# A minibinder for a Helicobacter dihydroneopterin aldolase/epimerase

A helical glutamate, charged yet flanked by leucines, marks this site on a dihydroneopterin aldolase/epimerase domain-containing protein from an unclassified Helicobacter. Every structure and binding verdict here comes from computation, not measurement.

Target: MQFTLIIQDLKLKIIIGILESERLIPQEILLEGKITYEYTHSNFVDYIKIKDCIKKLLENNQYQLLEEALLDIIEKLKDHFQSIQSIKLSLKKLKITPDCTVGVEINHSF

Starting binder, 63 residues: GVRPDRTSFTYRLRLRRPDGSILDLSVTIPAEYRERFAAYFYHPDPERKLELFRRGAAAVAAQ

Predicted structure:
């Protein structure tokens, strides 16, 4: 049986990016996604554990590229939750400038 | 591991122009083509970021 876990409106303030100011000043990012997995009695995917894994990775690694962060996150999630079949995950820099918001979404099937 | 042939990236840009208009664009690029467009997305100038969407959308539409 296939289930989809939905992540909405997860906001964090972290170091991410390649610009000098981005290496020094934490910025607000928005993370959202959908994780599809094979459900059996013994492999329920816990939203709280998913959120904590993502939060720790983003807070601890000071990623440079958004793609770098997304690739590492989906790989680590698969490692912790072997029943994951696909991940769609996005990161947006909400306030890179007053006039510009940018983001990247990864879509991957295992 | 993560496989390029099973991976795509969607790039999104929201830009408020001086006249108050909003551009809200996205383009989806297969992972193996990502490096062709990375210089546009990570360029600090918004007009260079817009080049990603001009070139990427045209290339994807031709496929």
């Amino acid at each position: 049986m296939q289930f989809t876990l939905i992540i909405q409106d997860l906001k964090l303030k972290i170091i991410i990016g390649i610009l000098e100011s981005e290496r020094l000043i934490p910025q607000e990012i928005l993370l959202e996604g959908k994780i599809t997995y094979e459900y059996t009695h013994s492999n329920f995917v816990d939203y709280i554990k998913i959120k904590d894994c993502i939060k720790k990775l983003l807070e601890n690694n000071q990623y440079q590229l958004l793609e770098e962060a997304l690739l590492d996150i989906i790989e680590k999630l698969k490692d912790h939750f072997q029943s994951i079949q696909s991940i769609k995950l996005s990161l947006k820099k909400l306030k890179i400038t007053p006039d510009c918001t940018v983001g990247v979404e990864i879509n991957h099937s295992f | 591991g993560v496989r390029p042939d099973r991976t795509s990236f969607t790039y999104r840009l929201r830009l408020r122009r001086p006249d108050g208009s909003i551009l809200d664009l996205s383009v989806t690029i297969p992972a193996e083509y990502r490096e062709r467009f990375a210089a546009y997305f990570y360029h600090p100038d918004p007009e260079r970021k817009l080049e990603l969407f001009r070139r990427g959308a045209a290339a994807v539409a031709a496929q």

That glutamate is the target's Glu67. The binder's first strand pairs, backbone to backbone, with the target stretch from Asp99 to Ser109, while its first helix approaches Glu67. Substitutions always refer to the binder, and each design is built on and compared with the incumbent, the best design so far.

## The first helix and the paired strand

Q: Does F41L/Y42W improve predicted complementarity with the target?

A: No, predicted binding worsens sharply. Binder Phe41 rests against target Leu66, Val102, Gly103 and Val104, whereas leucine only grazes Glu67. Binder Tyr42 contacts target Ile18, Leu65 and Glu67, and hydrogen-bonds to Glu67 and the Leu66 backbone. Tryptophan, bulkier and lacking the hydroxyl, merely brushes target Lys93. Either loss could matter.

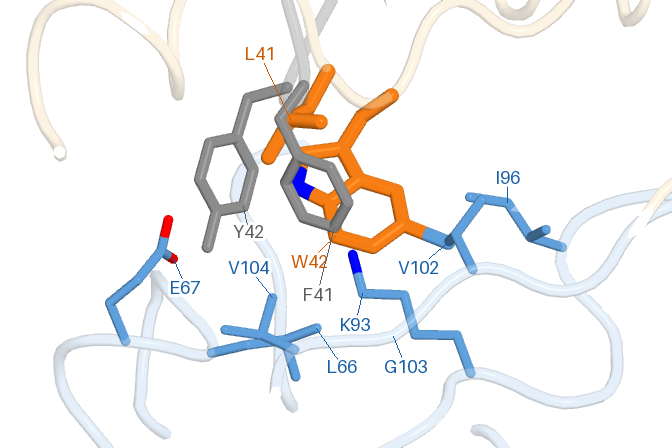
F41L/Y42W near target Leu66, Glu67, Lys93 and Val102, with old side chains gray, new ones orange and target residues blue. Dashes in these pictures mark polar contacts in a single prediction; some don't hold up in repeat predictions, and the text doesn't count them.

Q: Evaluate the effect of Y11R/L15F on predicted affinity.

A: Predicted affinity decreases greatly, and the complex cannot be modelled reliably. Binder Tyr11 hydrogen-bonds to target Glu67 and lies against Val104, while binder Leu15 touches target Cys100. Arginine might seem a natural partner for glutamate, but it would probably cover the valine less well than a ring does.

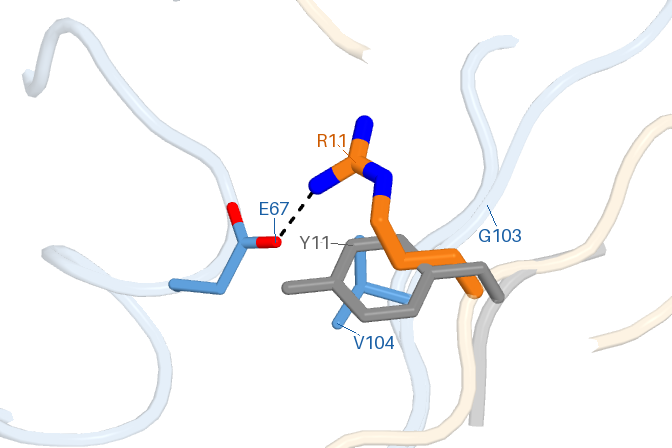
Y11R beside target Glu67, Gly103 and Val104.

Q: How does T7M/R14Y/Y42V compare with the incumbent in predicted affinity?

A: It falls far short, with no trustworthy placement on the target. Methionine is a poor replacement for binder Thr7's hydrogen bond to target His108, and valine cannot make Tyr42's hydrogen bonds. Binder Arg14 pairs with target Thr101 through its backbone, so the cost of tyrosine there is unclear.

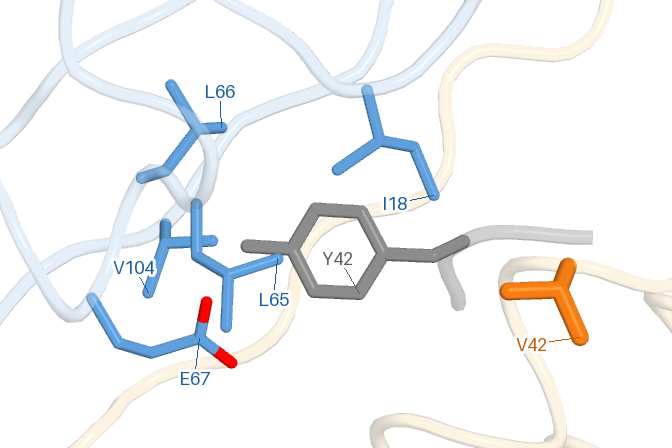
Y42V, laid onto the incumbent's pose, near target Ile18, Leu65, Leu66 and Glu67.

Q: Does R12E/F41V/Y42H give a better modelled fit?

A: No, predicted binding worsens. Binder Glu12 keeps its backbone pairing with target Gly103 and adds a salt bridge to Lys92. However, Val41 reaches only target Val102, and His42 retains target Ile18 while trading the bonds to Leu66 and Glu67 for one to Lys93. The new polar contacts apparently cannot repay what the larger rings supplied.

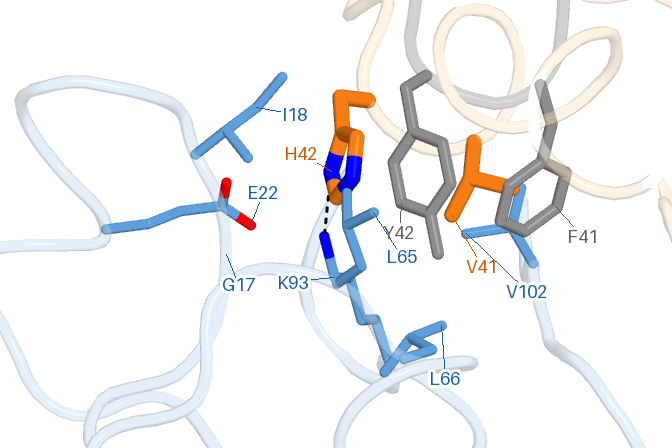
F41V and Y42H near target Ile18, Leu66, Lys93 and Val102.

Q: What does F9H/L15I do to computed affinity?

A: It drops steeply, and the binder's position becomes uncertain. Binder Phe9 sits among target Glu67, Leu71, Val104 and Ile106, a mostly nonpolar patch likely to disfavor the smaller, polar histidine. Ile15 also alters the side chain beside target Cys100, so the blame cannot be divided.

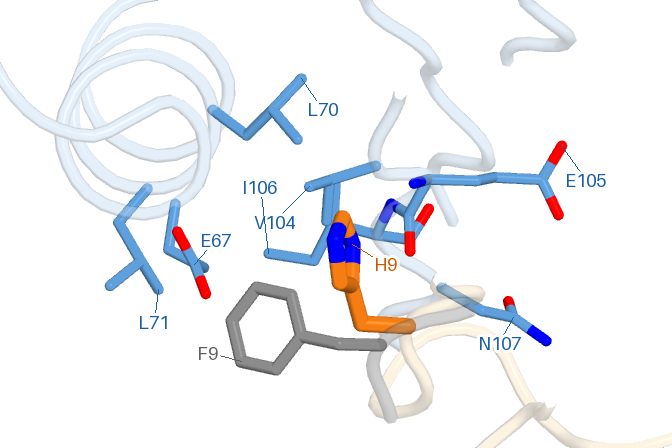
F9H, laid onto the incumbent's pose, among target Glu67, Leu71, Val104 and Ile106.

Q: Where does R3Q/R16L/F41Y stand against the incumbent in predicted binding?

A: It trails far behind and yields no dependable complex. Binder Arg3 hardly meets target His108, but Arg16 lies against target Asp99, where leucine removes a complementary charge. Tyr41 adds a hydroxyl to a ring facing nonpolar target residues. Both are plausible liabilities.

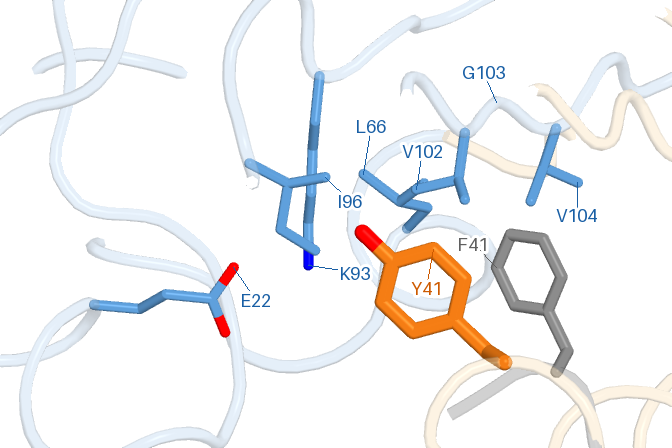
F41Y, laid onto the incumbent's pose, near target Leu66, Val102, Gly103 and Val104.

## The amino-terminal loop and the strand's side chains

Q: Does V2I/R12Y improve predicted complementarity?

A: Yes, predicted binding improves, and this becomes the incumbent. Binder Ile2 keeps valine's contacts with target Leu71, Ile74 and His108, and extends to Glu75 and Phe110. Arg12 offered only backbone pairing with target Gly103; tyrosine preserves it and lays a ring against Lys92, Gly103 and Glu105. Both cover more surface, so either may deserve credit.

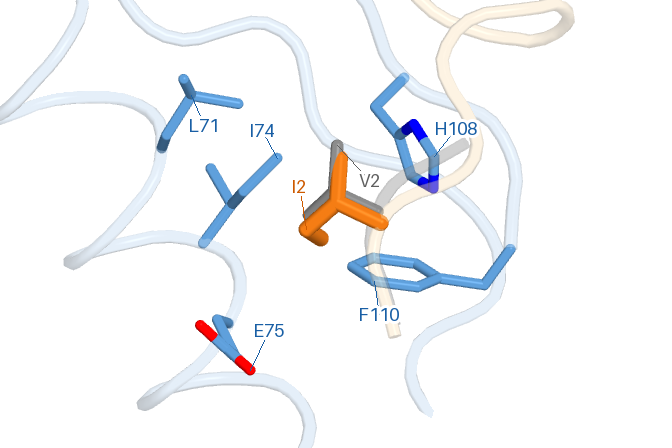
V2I among target Leu71, Ile74, Glu75, His108 and Phe110.

Q: Assess the effect of F9K/R14M/R34M on predicted affinity.

A: It decreases heavily, leaving no credible binding arrangement. Lys9 would bring a charge into the target patch around Leu71, Val104 and Ile106. Met34 removes a positive binder side chain from beside target Glu67, and Met14 changes a position that pairs with target Thr101. The lysine is a likely culprit, though it is not isolated.

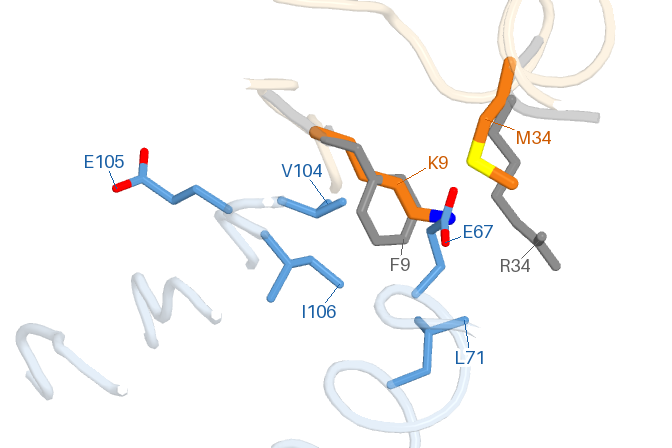
F9K and R34M near target Glu67, Leu71, Val104 and Ile106.

Q: How does F9R/L13K/F41M measure up to the incumbent in modelled affinity?

A: It falls well short, and its docking is unresolved. Binder Phe9 and Phe41 both lose the rings that meet target Val104. Lys13 puts a charge where leucine skims target Cys100, Thr101 and Val102. Nearby Glu67 is apparently not enough to make this greasy surface welcome positive charges.

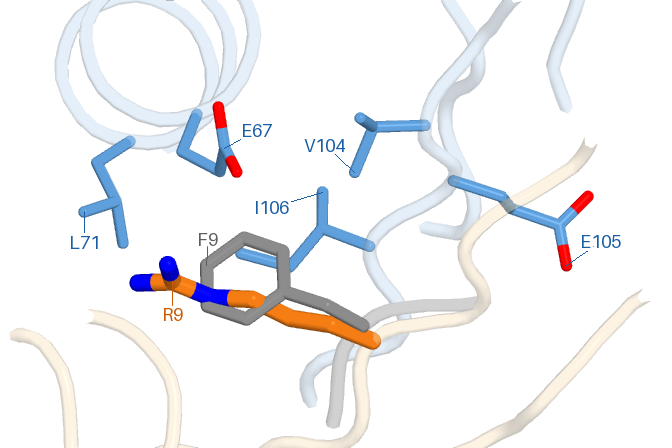
F9R near target Glu67, Leu71, Val104 and Ile106.

Q: Is the predicted interface any better with L13P/R16V?

A: No, predicted binding is much worse. Binder Pro13, like leucine, touches the target only lightly, and Val16 loses both backbone pairing and packing with target Asp99. Binder Arg14 switches its backbone partner from target Thr101 to Cys100. Proline lacks an amide hydrogen and restricts the backbone, so it may distort the paired strand.

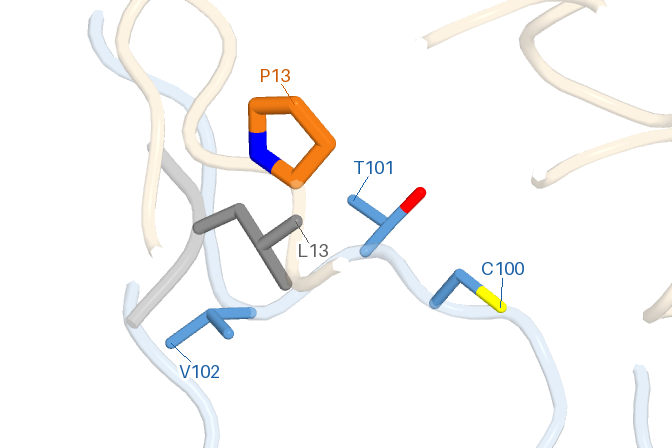
L13P opposite target Cys100, Thr101 and Val102.

Q: Evaluate how S8T/Y33L affects predicted affinity.

A: It increases, and both substitutions are carried forward. Binder Thr8 pairs with the backbone of target Asn107 just as serine does, and position 33 has no lasting target contact either way. Binder Leu13 gains target Cys100, while Phe41 loses target Leu66 and Lys49 loses target Val102. These contacts do not explain the gain, though threonine's preference for strands may help.

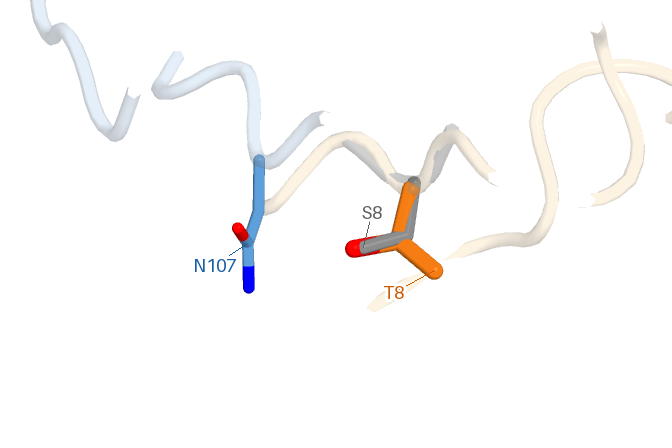
S8T opposite target Asn107.

Q: How does Y12M/R14A/P44L compare with the incumbent in expected affinity?

A: It is predicted to be far weaker. Binder Met12 keeps tyrosine's partners and adds target Val104, Ala14 still pairs with target Thr101, and Leu44 loses only proline's faint touch on target Leu19. The contacts leave so large a drop unexplained; a less stable binder strand or loop is one possibility.

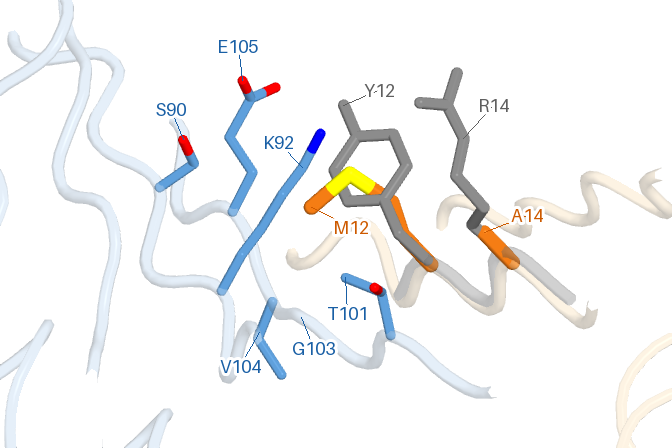
Y12M and R14A near target Lys92, Thr101, Gly103 and Glu105.

Q: Does Y11H/R14L/R16Q improve the computed fit?

A: No, predicted binding worsens greatly. Binder His11 keeps the hydrogen bond to target Glu67 but no longer packs against it, and Leu14 preserves backbone pairing. In this incumbent, binder Arg16 contacts target Asp99 and Cys100 and hydrogen-bonds to Thr101 and the Leu94 backbone; glutamine retains only backbone pairing with Asp99. Binder Phe41 also loses target Val102 through Val104, suggesting that the disturbance spreads.

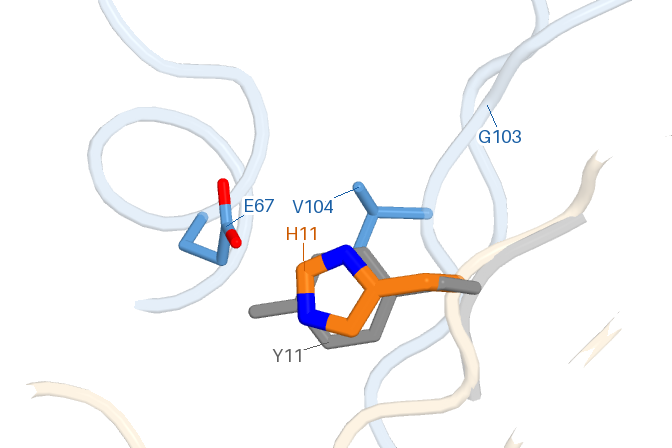
Y11H beside target Glu67, Gly103 and Val104.

## Around target Ile96, Asp99 and Val104

Q: What is the effect of I29V/R36F/K49R on predicted affinity?

A: It increases, making this the incumbent. Binder Lys49, on the second helix, only grazes target Ile96 and Cys100, whereas the longer arginine settles against Ile96. Positions 29 and 36 have no persistent target contact before or after. The Ile96 contact is the visible gain, but the other substitutions could act through the binder's fold.

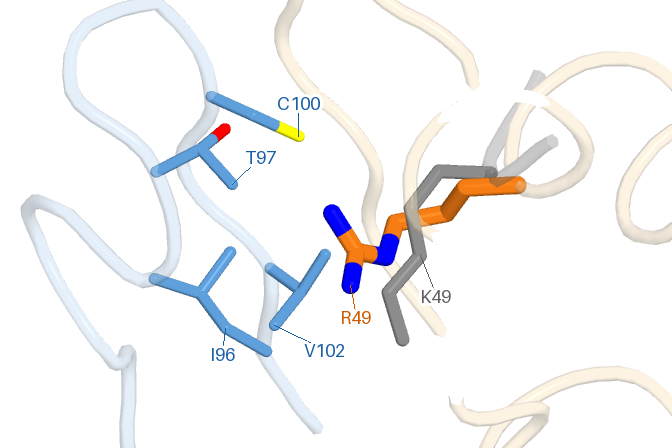
K49R near target Ile96, Thr97, Cys100 and Val102.

Q: How does Y11Q/R16E fare against the incumbent in predicted binding?

A: It falls far short. Binder Gln11 still hydrogen-bonds to target Glu67 but gives up packing on Glu67 and Val104. Glu16 keeps only its backbone pairing, losing arginine's bonds to target Thr101 and the Leu94 and Pro98 backbones. Glutamate cannot donate such bonds, and it brings like charge near target Asp99.

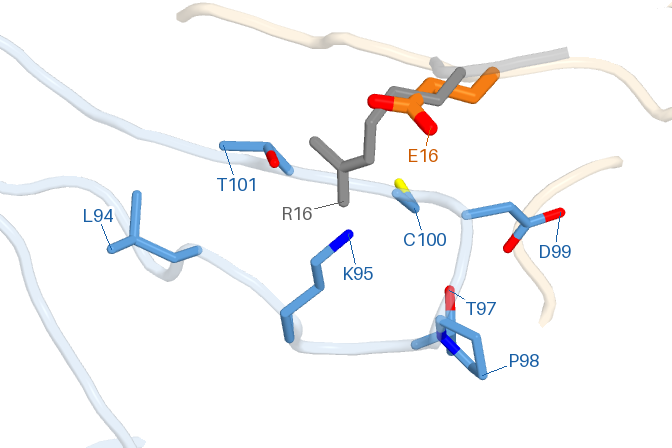
R16E near target Leu94, Pro98, Asp99 and Thr101.

Q: Does F9L/R49F improve modelled complementarity?

A: No, predicted binding worsens sharply. Binder Leu9 still meets target Glu67, Val104 and Ile106 but misses Leu71, and binder Ile2 loses target Leu71 and His108. Phe49 exchanges target Ile96 for Cys100 and Val102. Being nonpolar may not suffice at position 9 without phenylalanine's reach.

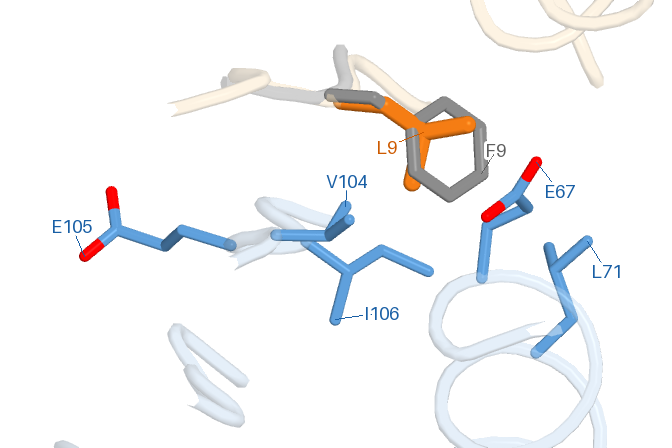
F9L among target Glu67, Leu71, Val104 and Ile106.

Q: Assess what R16I/Y42A does to computed affinity.

A: It decreases steeply. Binder Ile16 stays paired with and packed against target Asp99, but arginine's side-chain hydrogen bonds vanish. Ala42 just brushes target Ile18 and Leu19, abandoning Leu65, Leu66 and Glu67. New contacts from binder Tyr40 to target Val102 and from binder Phe41 to target Leu66 evidently do not compensate.

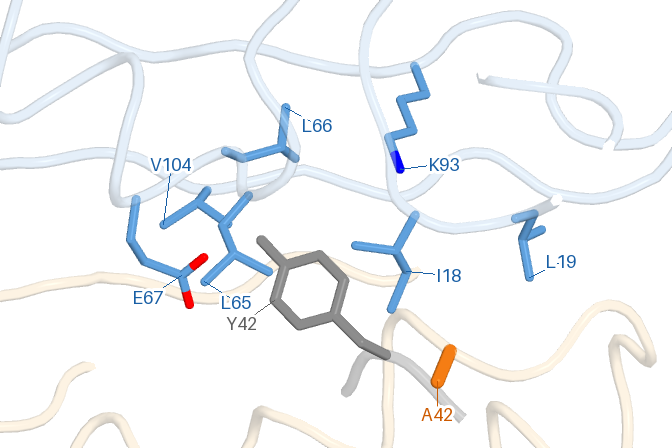
Y42A near target Ile18, Leu19, Leu65, Leu66 and Glu67.

Q: How does F9L/Y42H compare with the incumbent in predicted affinity?

A: It lags far behind. Binder His42 touches target Ile18 and Leu65 but makes neither the Leu66 nor the Glu67 hydrogen bond. Leu9 again misses target Leu71, and binder Ile2 again loses target Leu71 and His108. That repetition suggests Phe9 helps seat the amino-terminal loop.

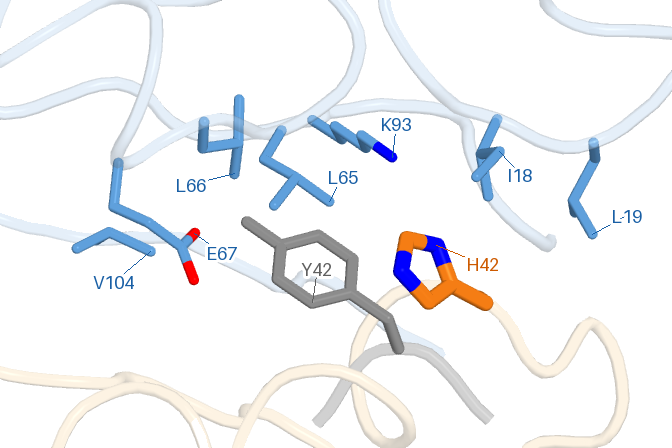
Y42H near target Ile18, Leu65, Leu66 and Glu67.

Q: Does Y12F/L15F improve predicted complementarity?

A: No, predicted binding is essentially unchanged, and the incumbent stays. Binder Phe12 keeps tyrosine's partners and adds target Val104, so the hydroxyl looks dispensable. Phe15 adds target Cys100 to leucine's contact with Asp99. This tolerance points toward Y11R as the trouble in Y11R/L15F, although the backgrounds differ.

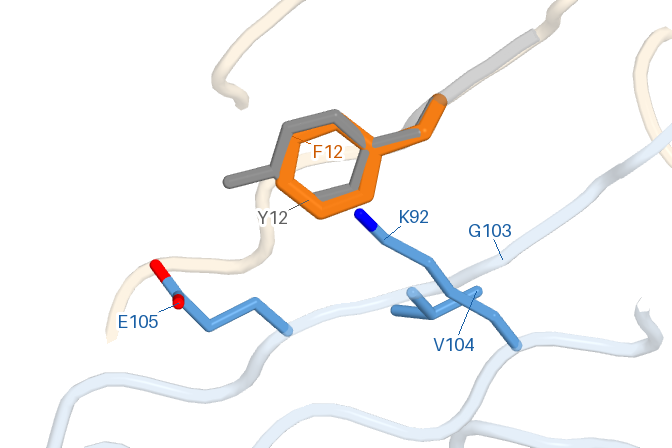
Y12F against target Lys92, Gly103, Val104 and Glu105.

## What this target wants from a binder

The best design carries V2I/S8T/R12Y/I29V/Y33L/R36F/K49R. Its interface is modelled with confidence, and it is predicted to bind far better than the start.

Its sequence: GIRPDRTTFTYYLRLRRPDGSILDLSVTVPAELREFFAAYFYHPDPERRLELFRRGAAAVAAQ

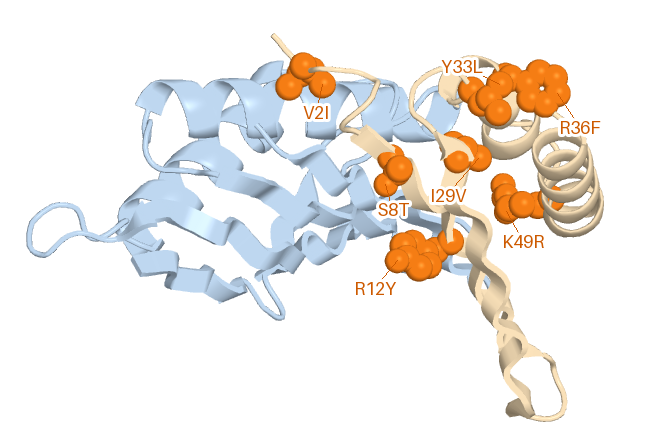
The whole final complex, with the target pale blue, the binder pale orange and side chains that differ from the start as orange spheres.

Every design changes several positions, so these preferences are inferences. The predictions favor an unbroken binder strand paired along target Asp99 to Ser109, with aromatic side chains around target Glu67 and Val104. Binder Phe9 spans target Leu71, Val104 and Ile106, and binder Phe41 covers target Val102 through Val104. Binder Tyr11 and Tyr42 each combine packing with a hydrogen bond to Glu67. Binder Arg16 supplies positive charge and hydrogen-bond donors around target Asp99. Every design that replaces one of these residues fares worse.

At the margins, the predictions favor binder isoleucine at 2 against target Leu71 and Ile74, threonine at 8, tyrosine or phenylalanine at 12 beside target Lys92 and Glu105, and arginine at 49 against target Ile96. They disfavor polar or smaller side chains at 9, proline within the paired strand, loss of arginine at 16, and replacements at 11 or 42 that keep only part of tyrosine's packing and hydrogen bonding.